User: Which surface of 2-amino-4-hydroxy-6-hydroxymethyldihydropteridine pyrophosphokinase, from Alphaproteobacteria, does this nanobody cover?
Target: MSLIALGSNLPGPGGSPRETVTAALEALPAQGIRVVACSAWYRSAPVPPSDQPWFVNGVARVAGPPDLTPADLLARLHAVEAAFGRRRDGTRNAARTLDLDLLDVEGRVLREGAPLLPHPRLTERAFVLLPLADVAPDWRHPVTGRSVSALIADLGPLTGIERMAADGKAPAS
Starting nanobody: QVQLQESGGGLVQAGGSLRLSCAASGNTSSINAMGWYRQAPGKEREFVAAIFRRGFTLYADSVKGRFTISRDNAKNTVYLQMNSLKPEDTAVYYCASLLGDYWGQGTQVTVSS

Predicted starting complex, target first:
Amino acid sequence: MSLIALGSNLPGPGGSPRETVTAALEALPAQGIRVVACSAWYRSAPVPPSDQPWFVNGVARVAGPPDLTPADLLARLHAVEAAFGRRRDGTRNAARTLDLDLLDVEGRVLREGAPLLPHPRLTERAFVLLPLADVAPDWRHPVTGRSVSALIADLGPLTGIERMAADGKAPAS
Amino acid sequence: QVQLQESGGGLVQAGGSLRLSCAASGNTSSINAMGWYRQAPGKEREFVAAIFRRGFTLYADSVKGRFTISRDNAKNTVYLQMNSLKPEDTAVYYCASLLGDYWGQGTQVTVSS
């Protein structure tokens, strides 16, 4: 089981941040990545507070071709990001159109290089842990053995994050 | 149901051009992205290009700069303009929804050296 996080707080060429993360899920098959399940979308306030738009976040369970390494999977996620926000020729402020993060690959622990697995900051992020609970409620952190619910409880009171209403079933299967 | 029909395939010399068309019929309201995959003999099917309802486009690295995908919303048709064709582009080209829910029957493109 491989887990990825999606995020956006800037409109893209395809529309709003919600439309952008939805289009990103639809683009994963172009990289040979099948979406098995997707969480609800969540809105989260910028941290620290600012005039920036709220982020839209989610988590997806995905499967790649057999024998896909974590590094190869990461490279394919970067290709999707580049397609959505490749403005390296002097363009400013395009970096937040789409973020794709690799959270976990079959419980593997990689402590050096790229990617680091599990994602080193996933336990600190409500905008990762809440959607993670939607798609993998039985997931345990591969280093600590902690459940998703325990990790969420460790965050304490949750502010500046809310689950968005469903807009129909994502075509994840 | 959605039906997809490709046209425009054929034989062309290396360096030449072809334009593929994909006409969609039926209830297409659920399809956000349409595009092209291709499969050469003995190889796995691979992504070529896609266009989203709002105009955003994606391309495989192997075709960037040579192929252009476009859409005519009034005709519910997606086009693939293929320029600077190489023998390696020889394949059956399939029109598909990007998620793979709907597929056309395929059209042969053969690029001779």

Advisor: It covers the helix running from target E19 to A30, the preceding loop around P13, and F84 on another helix. Numbering is sequential along each chain, with no antibody scheme. Every structure and binding effect here is computed, not measured.

User: In the first round, suppose N32H is introduced into the binder's CDR1, where N32 hydrogen-bonds to target E26. What happens to predicted binding?

Advisor: It is expected to weaken sharply. The variant cannot be placed reliably, so its contacts are unknown, but the larger ring may fit poorly beside E26.

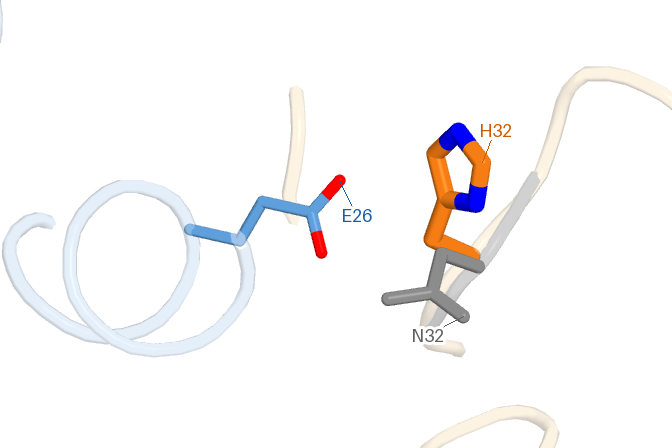
N32H overlaid on the earlier pose near target E26, with the old side chain gray, the new one orange and target residues blue. Here and below, any dashes link polar atoms that lie close in one sampled model; the discussion ignores those that don't recur across predictions.

User: Binder N32, F52 and L99 all touch target E26, and F52 also meets A23. Is N32L with F52L and L99K worth synthesizing if my goal is tighter predicted binding?

Advisor: No, it is predicted to bind worse. Its position is uncertain. Leucine cannot make N32's hydrogen bond, but any of the three mutations could be responsible.

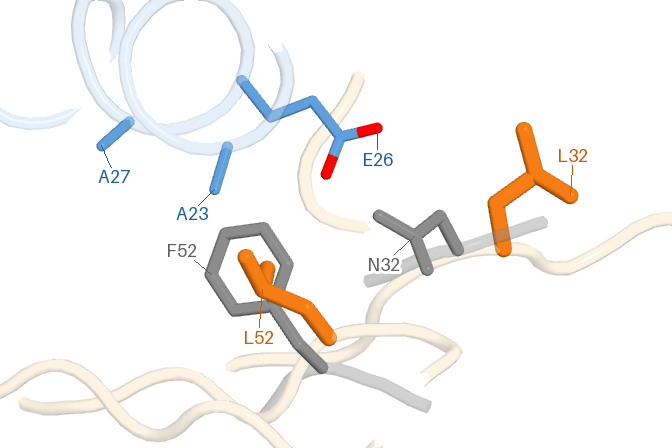
F52L and N32L beside target A23, E26 and A27.

User: Next come F52N, R54D and L98V. F52 covers target A23 and E26, R54 forms a salt bridge with E19, and L98 touches E26. Is this variant expected to bind less well than the running best?

Advisor: Yes, weaker binding is predicted, with no dependable geometry for the complex. Aspartate might repel target E19, though that effect is not isolated.

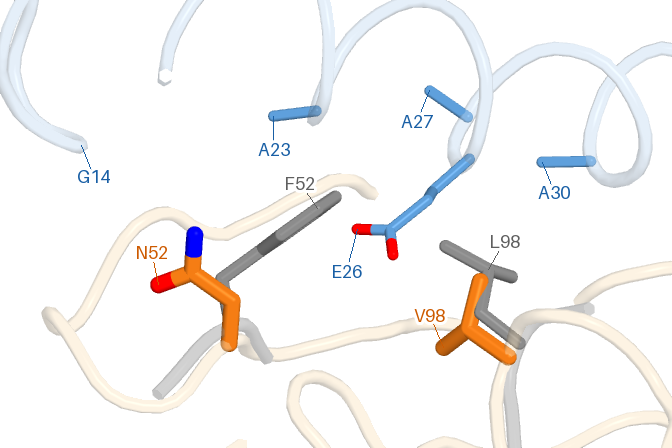
L98V and F52N overlaid on the earlier pose near target A23, E26 and A30.

User: Suppose F52N is paired with L99I. Both original residues lie against target E26, and F52 against A23 too.

Advisor: Predicted binding falls steeply. No clear arrangement emerges. Losing the aromatic surface or branching the chain nearer the backbone could each loosen the fit.

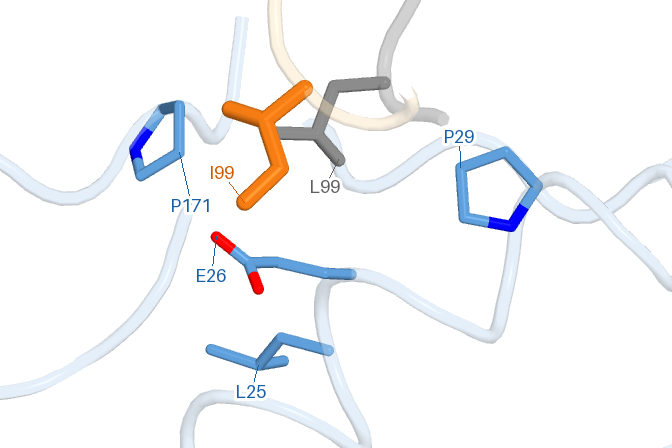
L99I overlaid on the earlier pose near target L25, E26 and P29.

User: Is R54Q with L58I and L99H worth making? The original residues contact target E19, A27 and E26, respectively.

Advisor: No, it is expected to bind far worse. The modelled placement is unreliable, and a lost charge cannot be separated from two altered hydrophobic contacts.

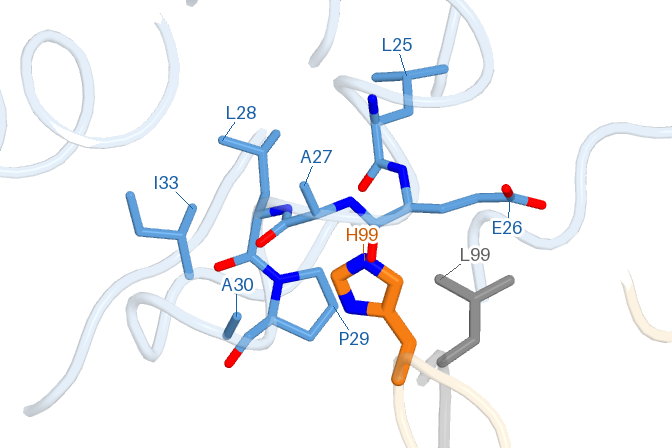
L99H overlaid on the earlier pose near target L25, E26 and P29.

User: Would R54Q alone, replacing the salt-bridge partner of target E19, be expected to bind less well?

Advisor: Yes, much weaker binding is predicted. The complex is again uncertain, but this single mutation suggests that E19 needs a positive partner, which neutral glutamine cannot supply. The starting design remains the running best.

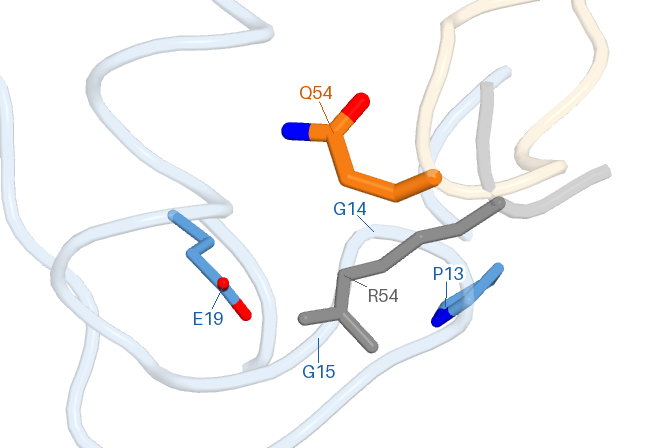
R54Q beside target P13, G14, G15 and E19.

User: Suppose A33S goes into CDR1, where A33 has no consistent target contact. What happens?

Advisor: Binding is predicted to improve. S33 rests against target E26 and makes two hydrogen bonds to it, one involving backbone, while binder L99 gains contact with target V35. The small hydroxyl plausibly satisfies the glutamate without crowding it. A33S joins the running best.

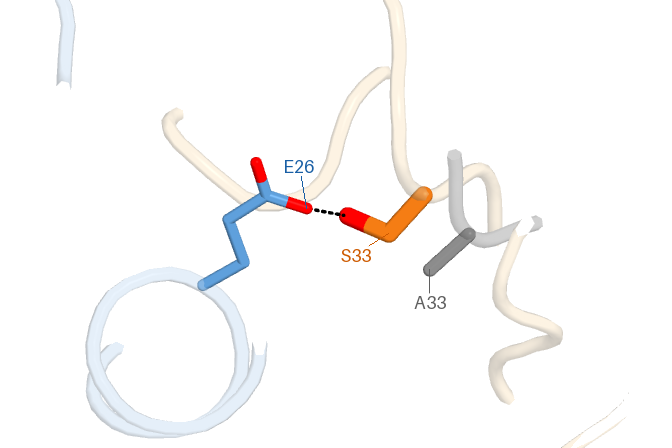
A33S beside target E26.

User: Is adding N32I and F56L worthwhile? N32 hydrogen-bonds to target E26, and F56 sits against P13, A83 and F84.

Advisor: No, the variant is predicted to bind far worse. Its orientation is doubtful. Giving up a hydrogen bond and an aromatic ring together may cost too much here.

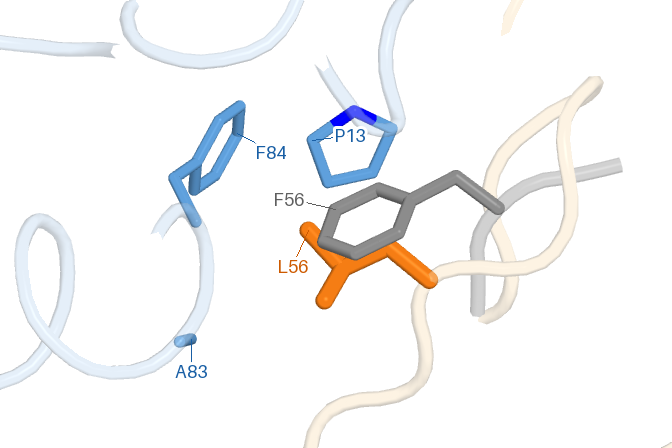
F56L beside target P13, A83 and F84.

User: What about M34I, L98G and G100Q? Binder L98 touches target E26, while M34 and G100 have no regular contacts. Is weaker binding expected?

Advisor: No, much better binding is predicted. Q100 reaches target P29, G98 only grazes E26 and P29, and I34 still lacks a lasting contact. Binder L99 trades target P29 for L25. Glycine may let CDR3 settle differently against the helix, but the credit belongs to the group. All three are carried forward.

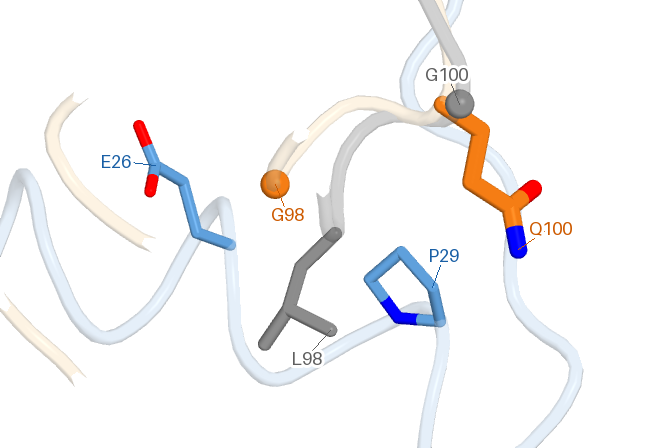
L98G and G100Q beside target E26 and P29.

User: Suppose this round adds S33I, F52Y and L99Y. S33 hydrogen-bonds to target E26, F52 covers A23, E26 and A27, and L99 meets L25, E26 and V35.

Advisor: Computed binding drops heavily, and the nanobody finds no convincing placement. All three side chains grow around target E26 and serine's hydroxyl disappears, so crowding and lost hydrogen bonding are both plausible.

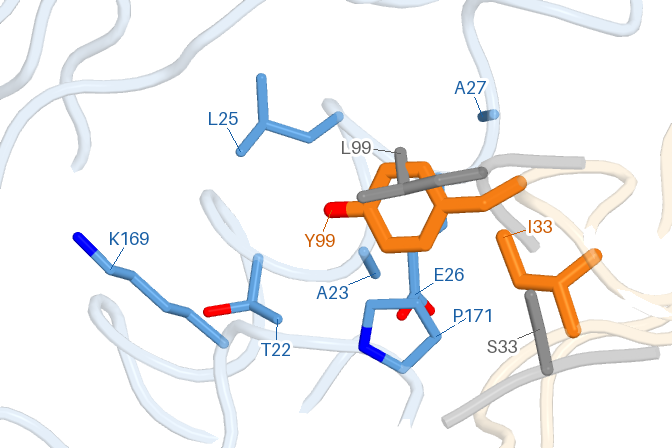
L99Y and S33I near target A23, L25 and E26.

User: Is F56V with L99H worth synthesizing? F56 touches target P13, A83 and F84, and L99 touches L25, E26 and V35.

Advisor: No, it is expected to bind far worse. V56 keeps P13 and F84 but loses A83. H99 hydrogen-bonds to E26 but leaves L25 and V35. Binder F52 and R54 pick up target F84 and G14, respectively, yet these gains apparently cannot offset the lost hydrophobic contacts.

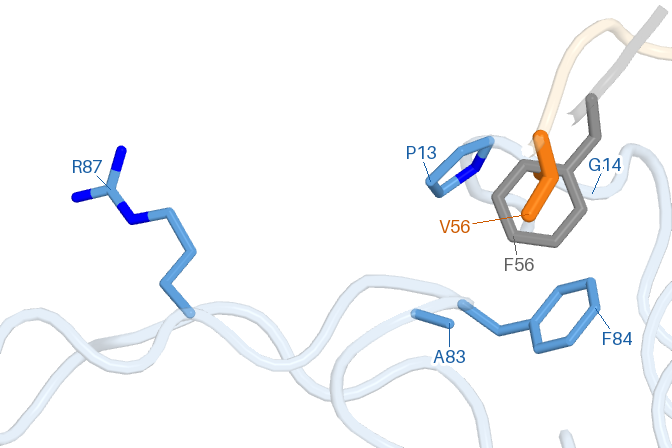
F56V near target P13, A83 and F84.

User: Is weaker binding expected from N32D with F52L? N32 hydrogen-bonds to target E26, and F52 spans A23, E26 and A27.

Advisor: Yes, far weaker binding is predicted, with the geometry unresolved. Aspartate may repel E26, and leucine may cover the alanines less fully.

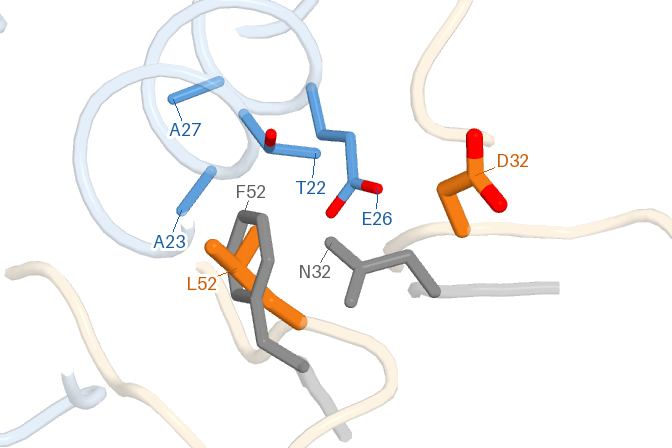
F52L and N32D beside target A23, E26 and A27.

User: Suppose N32I alone replaces that hydrogen-bonding partner of target E26.

Advisor: Binding is expected to weaken. I32 lies against target T22, A23 and E26, but that contact seems insufficient here to repay the missing hydrogen bond.

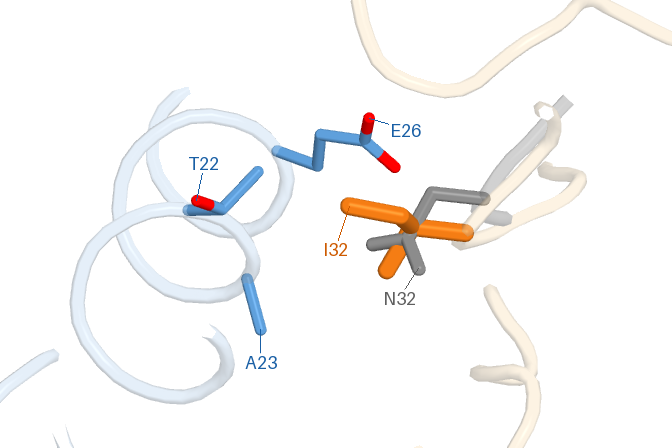
N32I beside target T22, A23 and E26.

User: Is D101K worth making? This CDR3 aspartate has no stable target contact.

Advisor: Probably not, as predicted binding is about the same. K101 does not engage the target either, which may explain why reversing the charge matters little. The running best keeps D101.

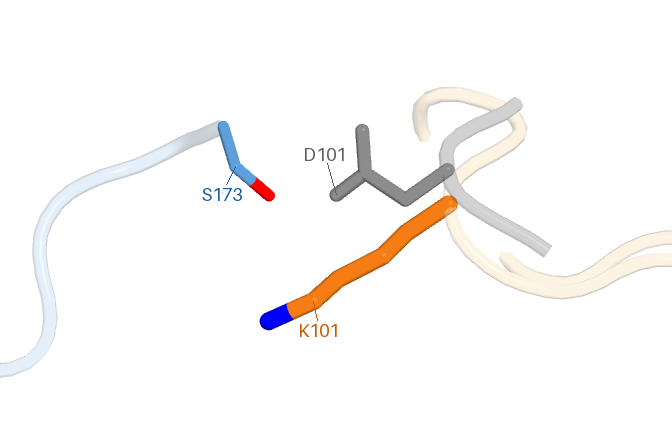
D101K with target S173.

User: Now N32I and F56L go onto the running best, which carries A33S, M34I, L98G and G100Q. N32 bonds to target E26, and F56 touches P13, A83 and F84. Is this variant expected to bind less well?

Advisor: No, better binding is predicted, and both are kept. I32 meets target E19, A23 and E26, while L56 retains P13 and F84. Binder R53 takes over the E19 salt bridge from R54 and hydrogen-bonds to the backbone of target G14. Binder F47 gains target P29.

Since N32I alone is unfavorable, F56L makes the difference alongside it, perhaps by letting CDR2 shift. The same pair fares badly without M34I, L98G and G100Q, so its value depends on the background.

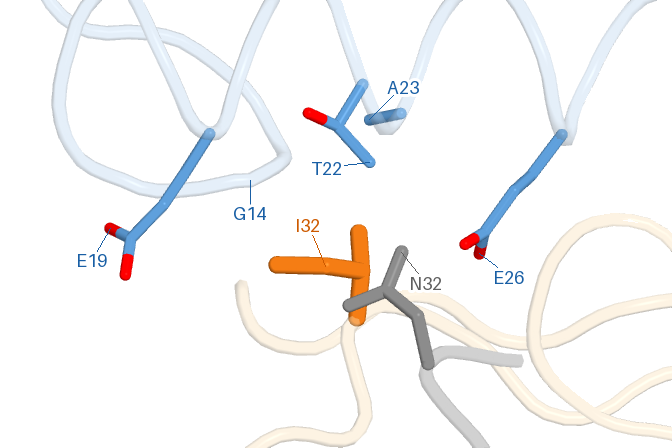
N32I beside target E19, A23 and E26.

User: Which design is best overall?

Advisor: The one combining N32I, A33S, M34I, F56L, L98G and G100Q. It has a confidently modelled interface and is predicted to bind far better than the start.
Final nanobody: QVQLQESGGGLVQAGGSLRLSCAASGNTSSIISIGWYRQAPGKEREFVAAIFRRGLTLYADSVKGRFTISRDNAKNTVYLQMNSLKPEDTAVYYCASGLQDYWGQGTQVTVSS

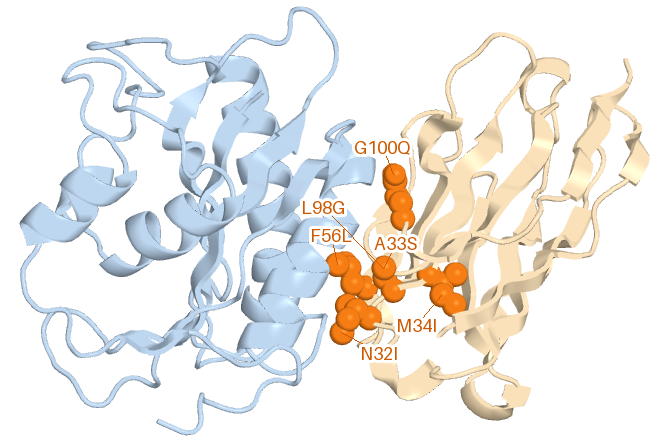
The final complex, with the target pale blue, the binder pale orange and side chains that differ from the start as orange spheres.

User: What does this target want from a binder?

Advisor: The predictions favor hydrogen bonds to target E26 from a small polar residue, binder S33, surrounded by hydrophobic I32, F52 and L99. F52 also covers target A23 and A27, and L99 reaches L25. Binder Y37, F47 and L58 add ring and aliphatic contacts across target A27, P29 and A30.

They also favor an arginine for target E19, finally binder R53, while R54 makes a backbone-to-backbone hydrogen bond with target P13. Position 56 suits a hydrophobic side chain against target P13 and F84.

They disfavor glutamine at binder 54, histidine at 32, and isoleucine at 32 without its supporting mutations. Acids facing target E19 or E26 and replacements of binder F52 or L99 also look risky, although those appear only in combinations.